A histidine on one of the target's helices lay under both CDR1 and CDR2 of the starting nanobody, at one side of a largely helical site. The target was an NAD(P)-binding domain-containing protein from Bacteroidota, possibly a single domain of it. All structures and binding effects described here were computed, and none was measured.

Target sequence: MRAVLIGGSGATGKVLVQELLKSSDFTEIVLLLRRKTFEEQPKLKQIIVDFDRLKEFEEEIRGEVAFSCLGTTRKDAGSKDAQWKVDHDLNLQFAAFAKKNEIPCFVLLSAVNADAGSKIFYNRMKGSLEQHVKALDFGQLIIVQPGGLIRPETNRLGEKIGINALRTFNRIGLFKTYEALPVATVAKAMIQSIHNRKERINIISVEDIKQLSETADQQ

Starting nanobody: QVQLQESGGGLVQAGGSLRLSCAASGYSISDFPMGWYRQAPGKEREFVAAIFLNGSTNYADSVKGRFTISRDNAKNTVYLQMNSLKPEDTAVYYCAAQDIYQNGEVYWGQGTQVTVSS

Modelled complex:
Amino acid sequence: MRAVLIGGSGATGKVLVQELLKSSDFTEIVLLLRRKTFEEQPKLKQIIVDFDRLKEFEEEIRGEVAFSCLGTTRKDAGSKDAQWKVDHDLNLQFAAFAKKNEIPCFVLLSAVNADAGSKIFYNRMKGSLEQHVKALDFGQLIIVQPGGLIRPETNRLGEKIGINALRTFNRIGLFKTYEALPVATVAKAMIQSIHNRKERINIISVEDIKQLSETADQQ
Amino acid sequence: QVQLQESGGGLVQAGGSLRLSCAASGYSISDFPMGWYRQAPGKEREFVAAIFLNGSTNYADSVKGRFTISRDNAKNTVYLQMNSLKPEDTAVYYCAAQDIYQNGEVYWGQGTQVTVSS
Repeated sequence: MRAVLIGGSGATGKVLVQELLKSSDFTEIVLLLRRKTFEEQPKLKQIIVDFDRLKEFEEEIRGEVAFSCLGTTRKDAGSKDAQWKVDHDLNLQFAAFAKKNEIPCFVLLSAVNADAGSKIFYNRMKGSLEQHVKALDFGQLIIVQPGGLIRPETNRLGEKIGINALRTFNRIGLFKTYEALPVATVAKAMIQSIHNRKERINIISVEDIKQLSETADQQ
Repeated sequence: QVQLQESGGGLVQAGGSLRLSCAASGYSISDFPMGWYRQAPGKEREFVAAIFLNGSTNYADSVKGRFTISRDNAKNTVYLQMNSLKPEDTAVYYCAAQDIYQNGEVYWGQGTQVTVSS
């Protein structure tokens, strides 16, 4: 398969690219990036894109699967409006071109509690994006809704202690809906979910992410 | 060139109903998400209702259950049925089309006044 991906330089995106490179199902991986992020590799194509001019790169948004995992934080973006422009509008523009170019499968990295009616900005932003992407009517739509993410580069003691405490509570079922997951677990689930032929639109919960990642590890 | 023209505003008593229309030209309304926004004097423009490409809808909490957005693709027109109107619904109502291919570009109509008397 040929995959096209936006957000490959982010925490989950970097790991997703590495998992795609390992997969024998993918013969070409096309990344739309602000700058070159990965070493040159046989099946990897890095396209340097001005995202304010994404329309000029529409022809690159082609293949069998599109992955949308572009995101920022309010801290890095500088404002809610700047975060919305990246996390919502840019991902939606990518999805619109993917649909226009007849990509049959779209994989959207969202979040638990995504809700377009929410008073909480982050949940409303993700929920609005989900509603718009659902309305594009992809042949297969996969919406992955992780809770907290555990980055492989996290070495700060306070962050590790907090993440480990959440993992312990999740094992006993107290916070199962919000269980923090490693970015590699999420990335594996994003790839594995493509093979799930249940319905046209599949919402992948935290528990589903765990099961899909375990299935991917057995292969 | 995309043009949006609202109509159907006016003066109505509280508890009454109005139906706003938004006629589009220069594009097909089936190609873009459509919505209604409103702006009261001295306030920021606020979201009222949206209709997405697949026909699903979303509403602001303040109008949910009273207002209904719909579209007629054959007439290239979007509607807002407003029932059980309240004085706080008094505003200029704007039709909007979001060009999802232009990174959040929004085309606005010129607006139609709705005034709800107590």

Residues are numbered sequentially along each chain, without an antibody numbering scheme. The histidine, target H132, was contacted by binder P33 and F52. Binder F52 also rested on target Q131 and A135, and binder N54 on A135. In CDR3, I100 lay against target L92 and A96, while Y101 covered target A96 and F97 and hydrogen-bonded through its backbone to target Q93.

Each trial mutated the reference, meaning the best design so far, and was compared with it. Mutations were carried forward only when the variant came out ahead.

## Trial 1: CDR3

N103D+E105D was predicted to bind far worse, and the variant could not be placed reliably on the target. Binder N103 had grazed a patch containing target D52, K85 and D89, while E105 had no stable contact. A new negative charge near those aspartates may have been repelled, although the paired mutations left the cause open.

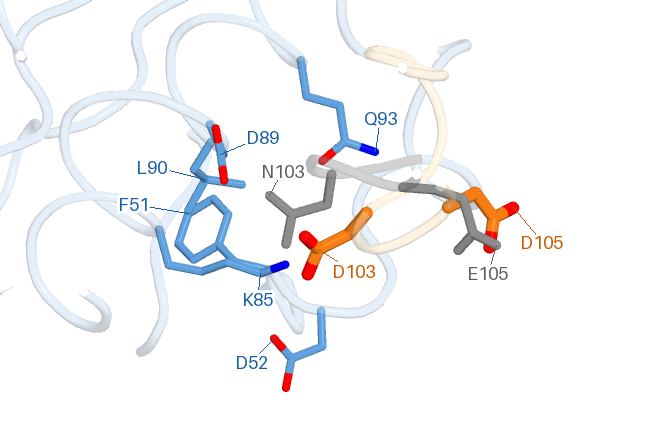
N103D+E105D laid onto the reference pose near target D52, K85, D89 and Q93, with old side chains gray, new ones orange and target residues blue. Here and below, any dashes link polar atoms that lie close in one sampled model; the text follows the consensus of the predictions, so the two can differ.

## Trial 2: CDR2 and CDR3

N58K+N103D gave a large predicted loss, with no dependable binding pose. Binder N58 had made only glancing contact with target A116 and Q131. Lysine brought length and positive charge to that spot, but its effect could not be separated from that of the aspartate at 103.

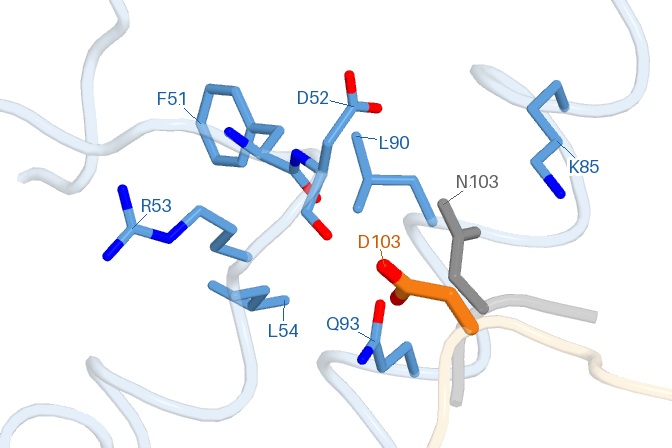
N103D laid onto the reference pose near target D52, R53, K85 and Q93.

## Trial 3: CDR2

N54Q was predicted to impair binding severely, leaving the pose uncertain. Binder N54 had sat against target A135. Glutamine keeps the amide but extends it by a methylene, so the result suggested that side-chain length mattered here.

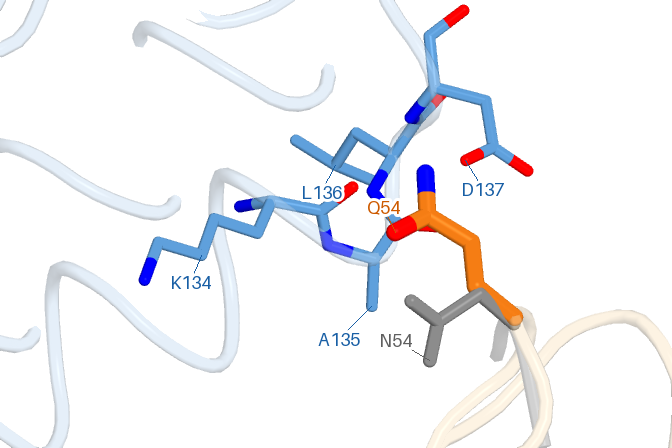
N54Q laid onto the reference pose beside target K134, A135, L136 and D137.

## Trial 4: CDR2 and CDR3

N58K+G104I came out far behind in the prediction, without a trustworthy pose. Binder G104 had only brushed target D89. Isoleucine offers no polar partner to a carboxylate and restricts the backbone more than glycine does. Either could have hurt, but N58K remained an equally possible cause.

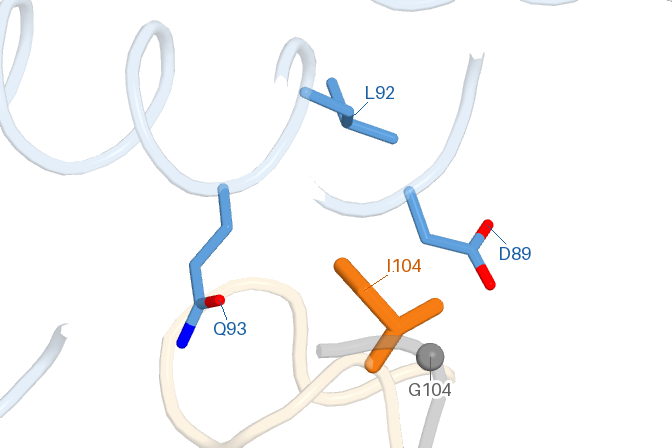
G104I with target D89, L92 and Q93.

## Trial 5: The aromatic contacts

F52Y+Y101G was predicted to be strongly deleterious, and no clear pose emerged. Glycine removed the binder ring that had covered target A96 and F97. Tyrosine added a hydroxyl to the ring lying against target Q131, H132 and A135, where it might have lacked room or a partner. The share of each was unresolved.

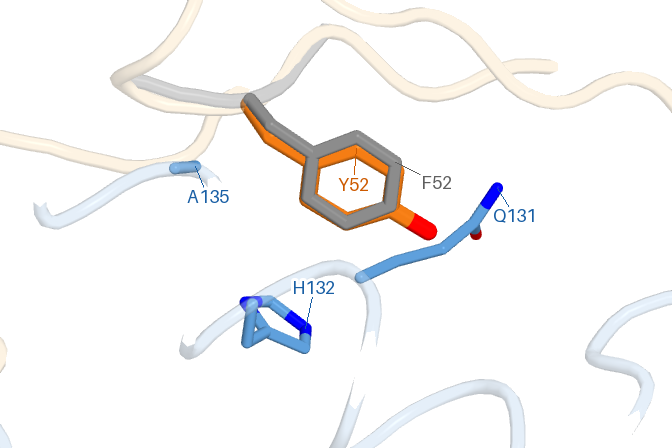
F52Y laid onto the reference pose against target Q131, H132 and A135.

## Trial 6: CDR3

N103D alone was predicted to bind worse, again with an uncertain pose. Aspartate is almost the same size as asparagine, but swaps a hydrogen-bond donor for a negative charge. Repulsion from target D52 and D89 was therefore a reasonable inference, despite the nearby target K85. This mutation probably contributed to the larger losses in trials 1 and 2.

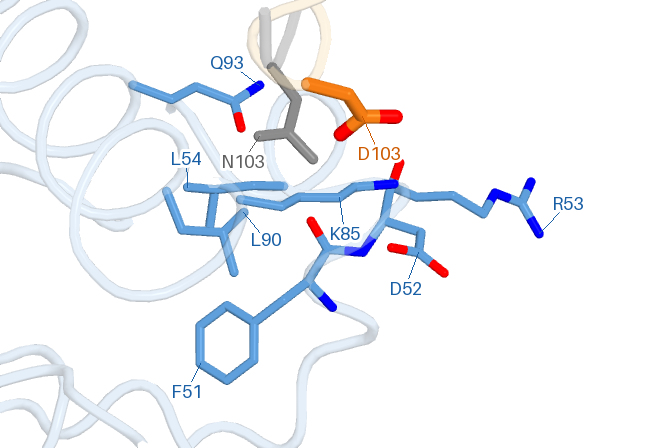
N103D among target F51, D52, K85, L90 and Q93.

## Trial 7: CDR2

For F52Y+L53V, the prediction was a large loss and an unresolved pose. Binder L53 had lightly touched target A135 and L136, and valine shortened its reach. Both variants containing F52Y had now fared badly, which cast suspicion on the added hydroxyl without isolating it.

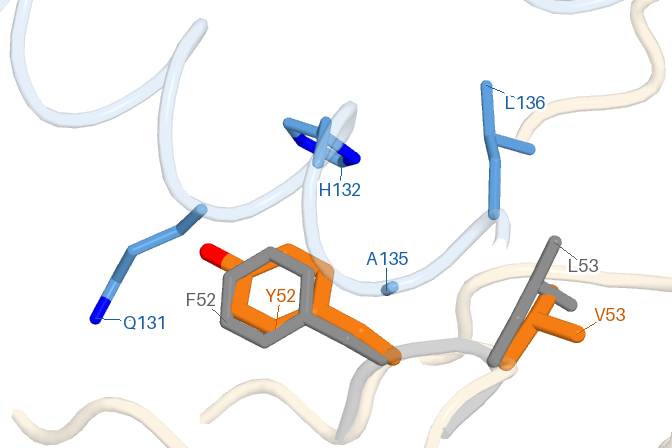
F52Y+L53V laid onto the reference pose near target Q131, H132, A135 and L136.

## Trial 8: CDR1 and CDR2

P33L+L53I came out behind in the prediction and could not be positioned with confidence. Leucine replaced the rigid binder proline that had rested on target H132, while isoleucine moved a branch closer to the backbone near target A135 and L136. Both sites stayed hydrophobic, so shape may have mattered, but the contacts gave no firm explanation.

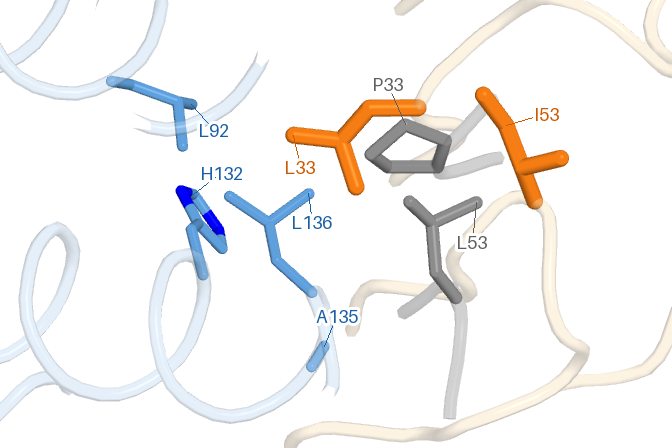
P33L+L53I with target L92, H132, A135 and L136.

## Trial 9: CDR3

Y101S+G104N was predicted to bind much worse, with no reliable pose. Serine was too small to replace the binder tyrosine on target A96 and F97, and asparagine added an amide near target D89. As in trial 5, loss of the ring was a plausible cause, though a second mutation again clouded it.

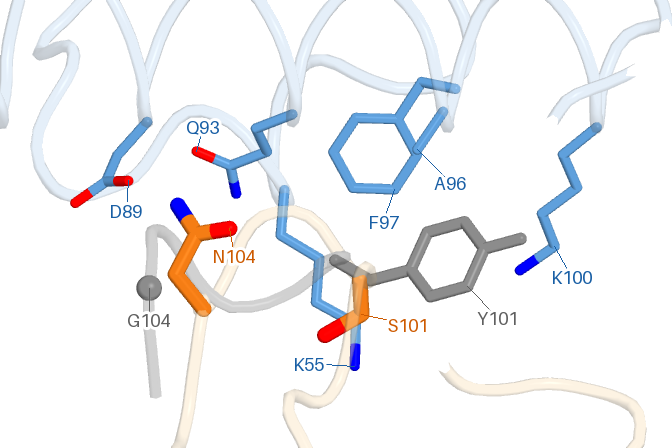
Y101S+G104N laid onto the reference pose near target D89, Q93, A96 and F97.

## Trial 10: CDR3

Q102G+G104R gave a large predicted gain and became the reference. Where binder G104 had merely skimmed target D89, arginine lay along target D89, L90 and Q93 and hydrogen-bonded to Q93 and to the backbone of target F51. Its long chain and donor-rich, positive tip seemed well suited to this acidic patch.

Binder Q102 had only grazed target K55 and Q93. Glycine there made a backbone hydrogen bond to Q93, while binder Y101 lost its own. In CDR2, N54 gained contact and a hydrogen bond with target D137, and N58 settled against target Q131. Neither mutation was tested alone, so the credit belonged to the pair.

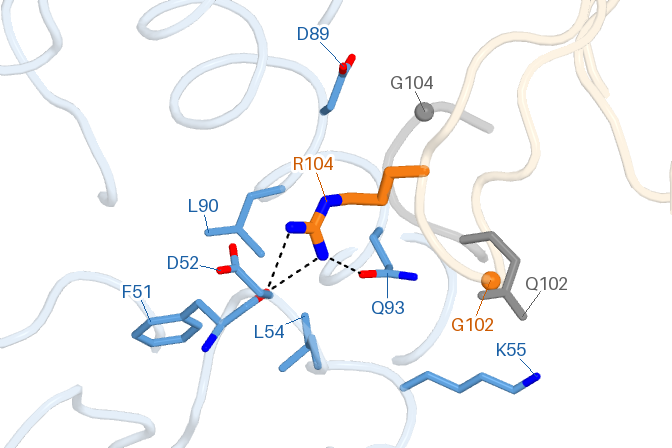
Q102G+G104R with target F51, D52, D89, L90 and Q93.

## Trial 11: CDR3

Q98F+R104H was predicted to impair binding greatly, and the pose became uncertain. Phenylalanine could not keep the hydrogen bond from binder Q98 to target D89. Histidine, shorter than arginine and mostly uncharged, was unlikely to reach the backbone of target F51. Either change could have accounted for the loss.

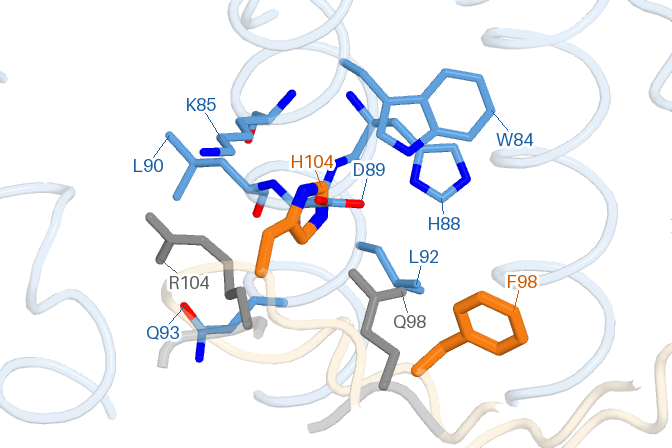
Q98F+R104H laid onto the reference pose near target K85, H88, D89, L90 and Q93.

## Trial 12: CDR2

L53F+S56N was predicted to be deleterious. Binder S56 had hardly reached target A135, and asparagine hydrogen-bonded to its backbone, but F53 found no lasting contact. Binder F52 traded target Q131 for L136, and binder N58 bonded to the Q131 backbone. Meanwhile binder P33 left target H132, binder N54 stopped packing on A135, and binder D61 approached the like-charged target D115. These costs apparently outweighed the new bonds.

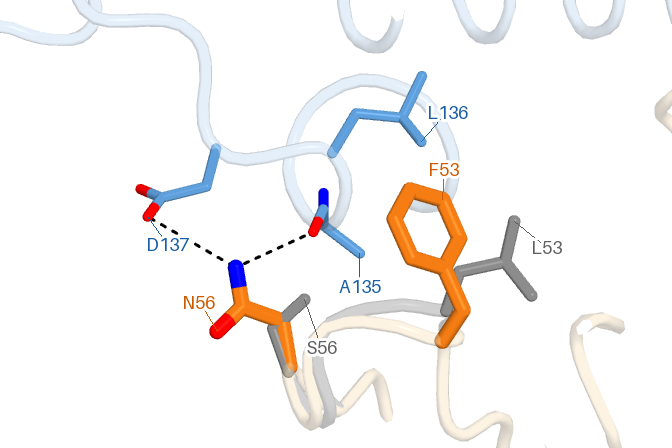
L53F+S56N near target A135, L136 and D137, with the old binder laid onto the new pose.

## Trial 13: CDR2

S56N alone came out far behind in the prediction. The binder shifted on the target, and N56 held no stable contact where serine had grazed target A135. The hydrogen bond seen in trial 12 thus seemed to depend on the surrounding residues and the pose.

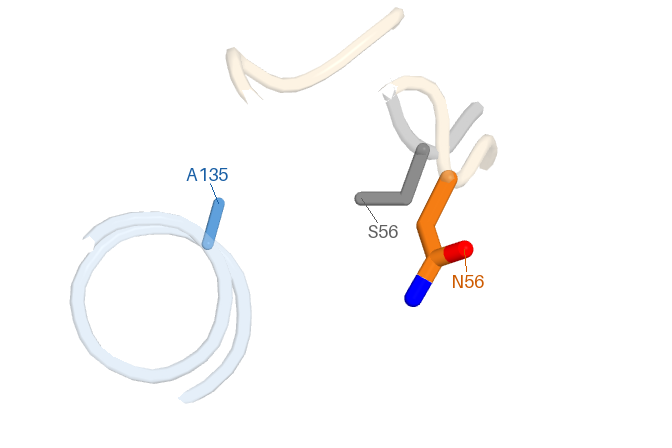
S56N with target A135.

## Trial 14: CDR1 and CDR2

P33I+S56N was predicted to improve binding, and both mutations entered the reference. Binder N56 now lay against target A135 and hydrogen-bonded to its backbone. Binder I33 gave up proline's contact with target H132 and only brushed target L92. Elsewhere, binder F47 met H132, binder E44 formed a salt bridge with target R124, and binder F52 moved from target Q131 to L136. Binder N54 lost its packing on A135 and its bond to target D137.

Comparison with trial 13 showed that P33I turned a predicted loss into a gain when N56 was present. With so little contact of its own, isoleucine probably acted indirectly, perhaps by changing how the loops sat.

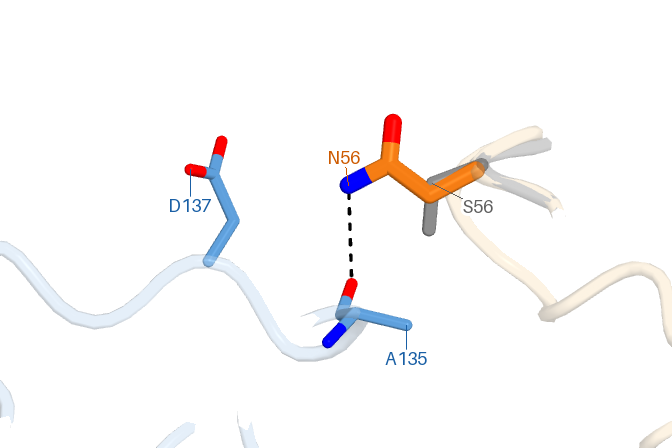
S56N near target A135 and D137, with the old binder laid onto the new pose.

## Trial 15: CDR2 and CDR3

Y59G+G102S brought a large predicted loss and no credible pose. Both binder positions had hydrogen-bonded through their backbones, Y59 to target Q131 and G102 to target Q93. Such bonds survive substitution only if the backbone stays in place. Removing the tyrosine may have loosened CDR2, or serine may have disfavored a conformation open to glycine.

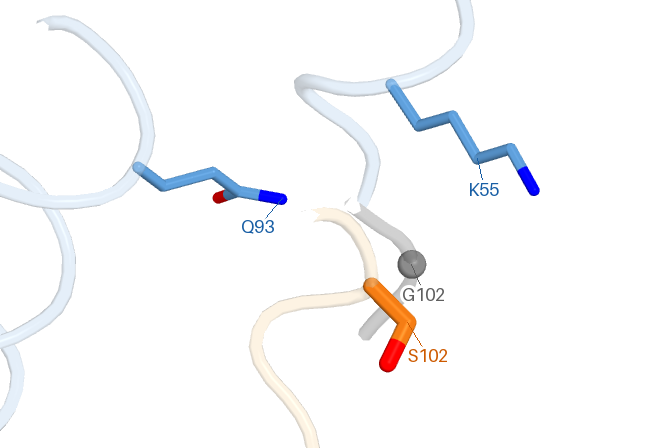
G102S with target K55 and Q93.

## Trial 16: CDR2 and CDR3

N54L+R104Y was predicted to bind far worse, with the pose left in doubt. In the reference, binder N54 hydrogen-bonded to the backbone of target A135, and binder R104 had added a salt bridge with target D52 to its earlier contacts. Leucine has no polar side-chain group and tyrosine no positive charge, so both mutations plausibly cost polar interactions.

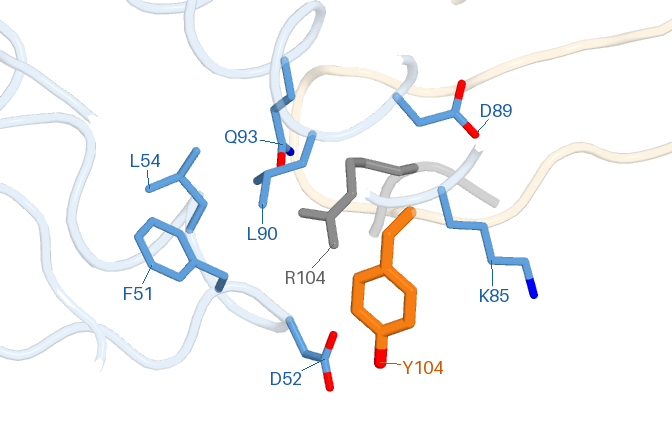
R104Y laid onto the reference pose near target F51, D52, D89, L90 and Q93.

## Trial 17: CDR2

N58I was predicted to be beneficial and was kept. Binder N58 had rested on target Q131 and hydrogen-bonded to its backbone and to target H132. Isoleucine gave up those bonds and packed against both residues. Binder F47 also left H132, and binder Y59 lost its backbone bond to Q131. The gain despite these losses suggested that nonpolar cover suited this spot better than hydrogen bonds, which must compete with water.

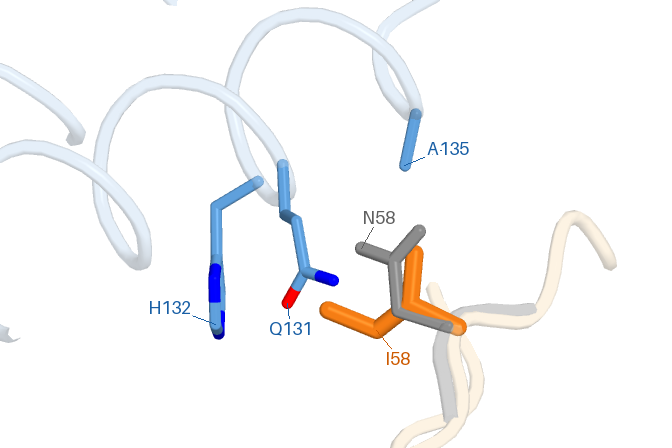
N58I with target Q131, H132 and A135.

## The resulting design

The best design overall carried P33I+S56N+N58I+Q102G+G104R. It was predicted to bind far better than the starting nanobody, with a confidently modelled interface.

Final sequence: QVQLQESGGGLVQAGGSLRLSCAASGYSISDFIMGWYRQAPGKEREFVAAIFLNGNTIYADSVKGRFTISRDNAKNTVYLQMNSLKPEDTAVYYCAAQDIYGNREVYWGQGTQVTVSS

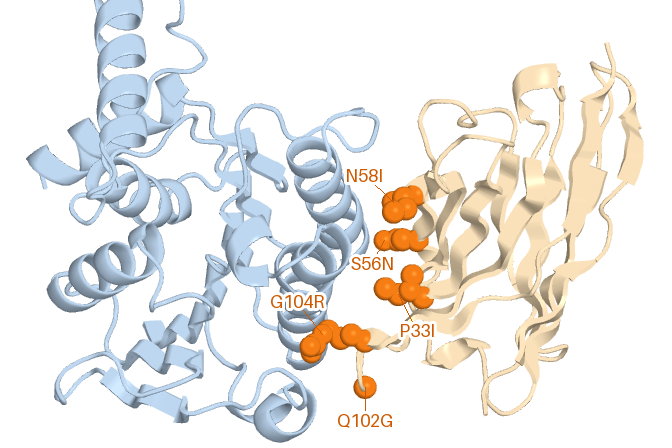
The whole final complex, with the target pale blue, the binder pale orange and the side chains that differ from the start shown as orange spheres.

## What the target wants

Around target D52, D89 and Q93, the predictions favored a long, positive hydrogen-bond donor at binder 104, with glycine at 102. R104 paired with target D52, lay along target D89, L90 and Q93, and reached the backbone of target F51. Binder Q98 supplied an amide for D89, and the backbones of binder I100 and G102 bonded to Q93. Beside these, the models placed an aliphatic side chain at binder 100 on target L92, and an aromatic ring at 101 on target A96, F97 and K100.

From target Q131 to L136, the predictions favored nonpolar cover from binder F52 and I58, with short amides at binder 54 and 56 bonding to the backbone of target A135. N56 was favored only together with I33.

The clearest things to avoid, according to single mutations, were aspartate at binder 103, the longer glutamine at 54, and S56N on its own. Variants that removed the ring at 101, replaced R104, or introduced Y52 or K58 were also predicted to bind much worse, though each carried a second mutation, making those warnings less certain.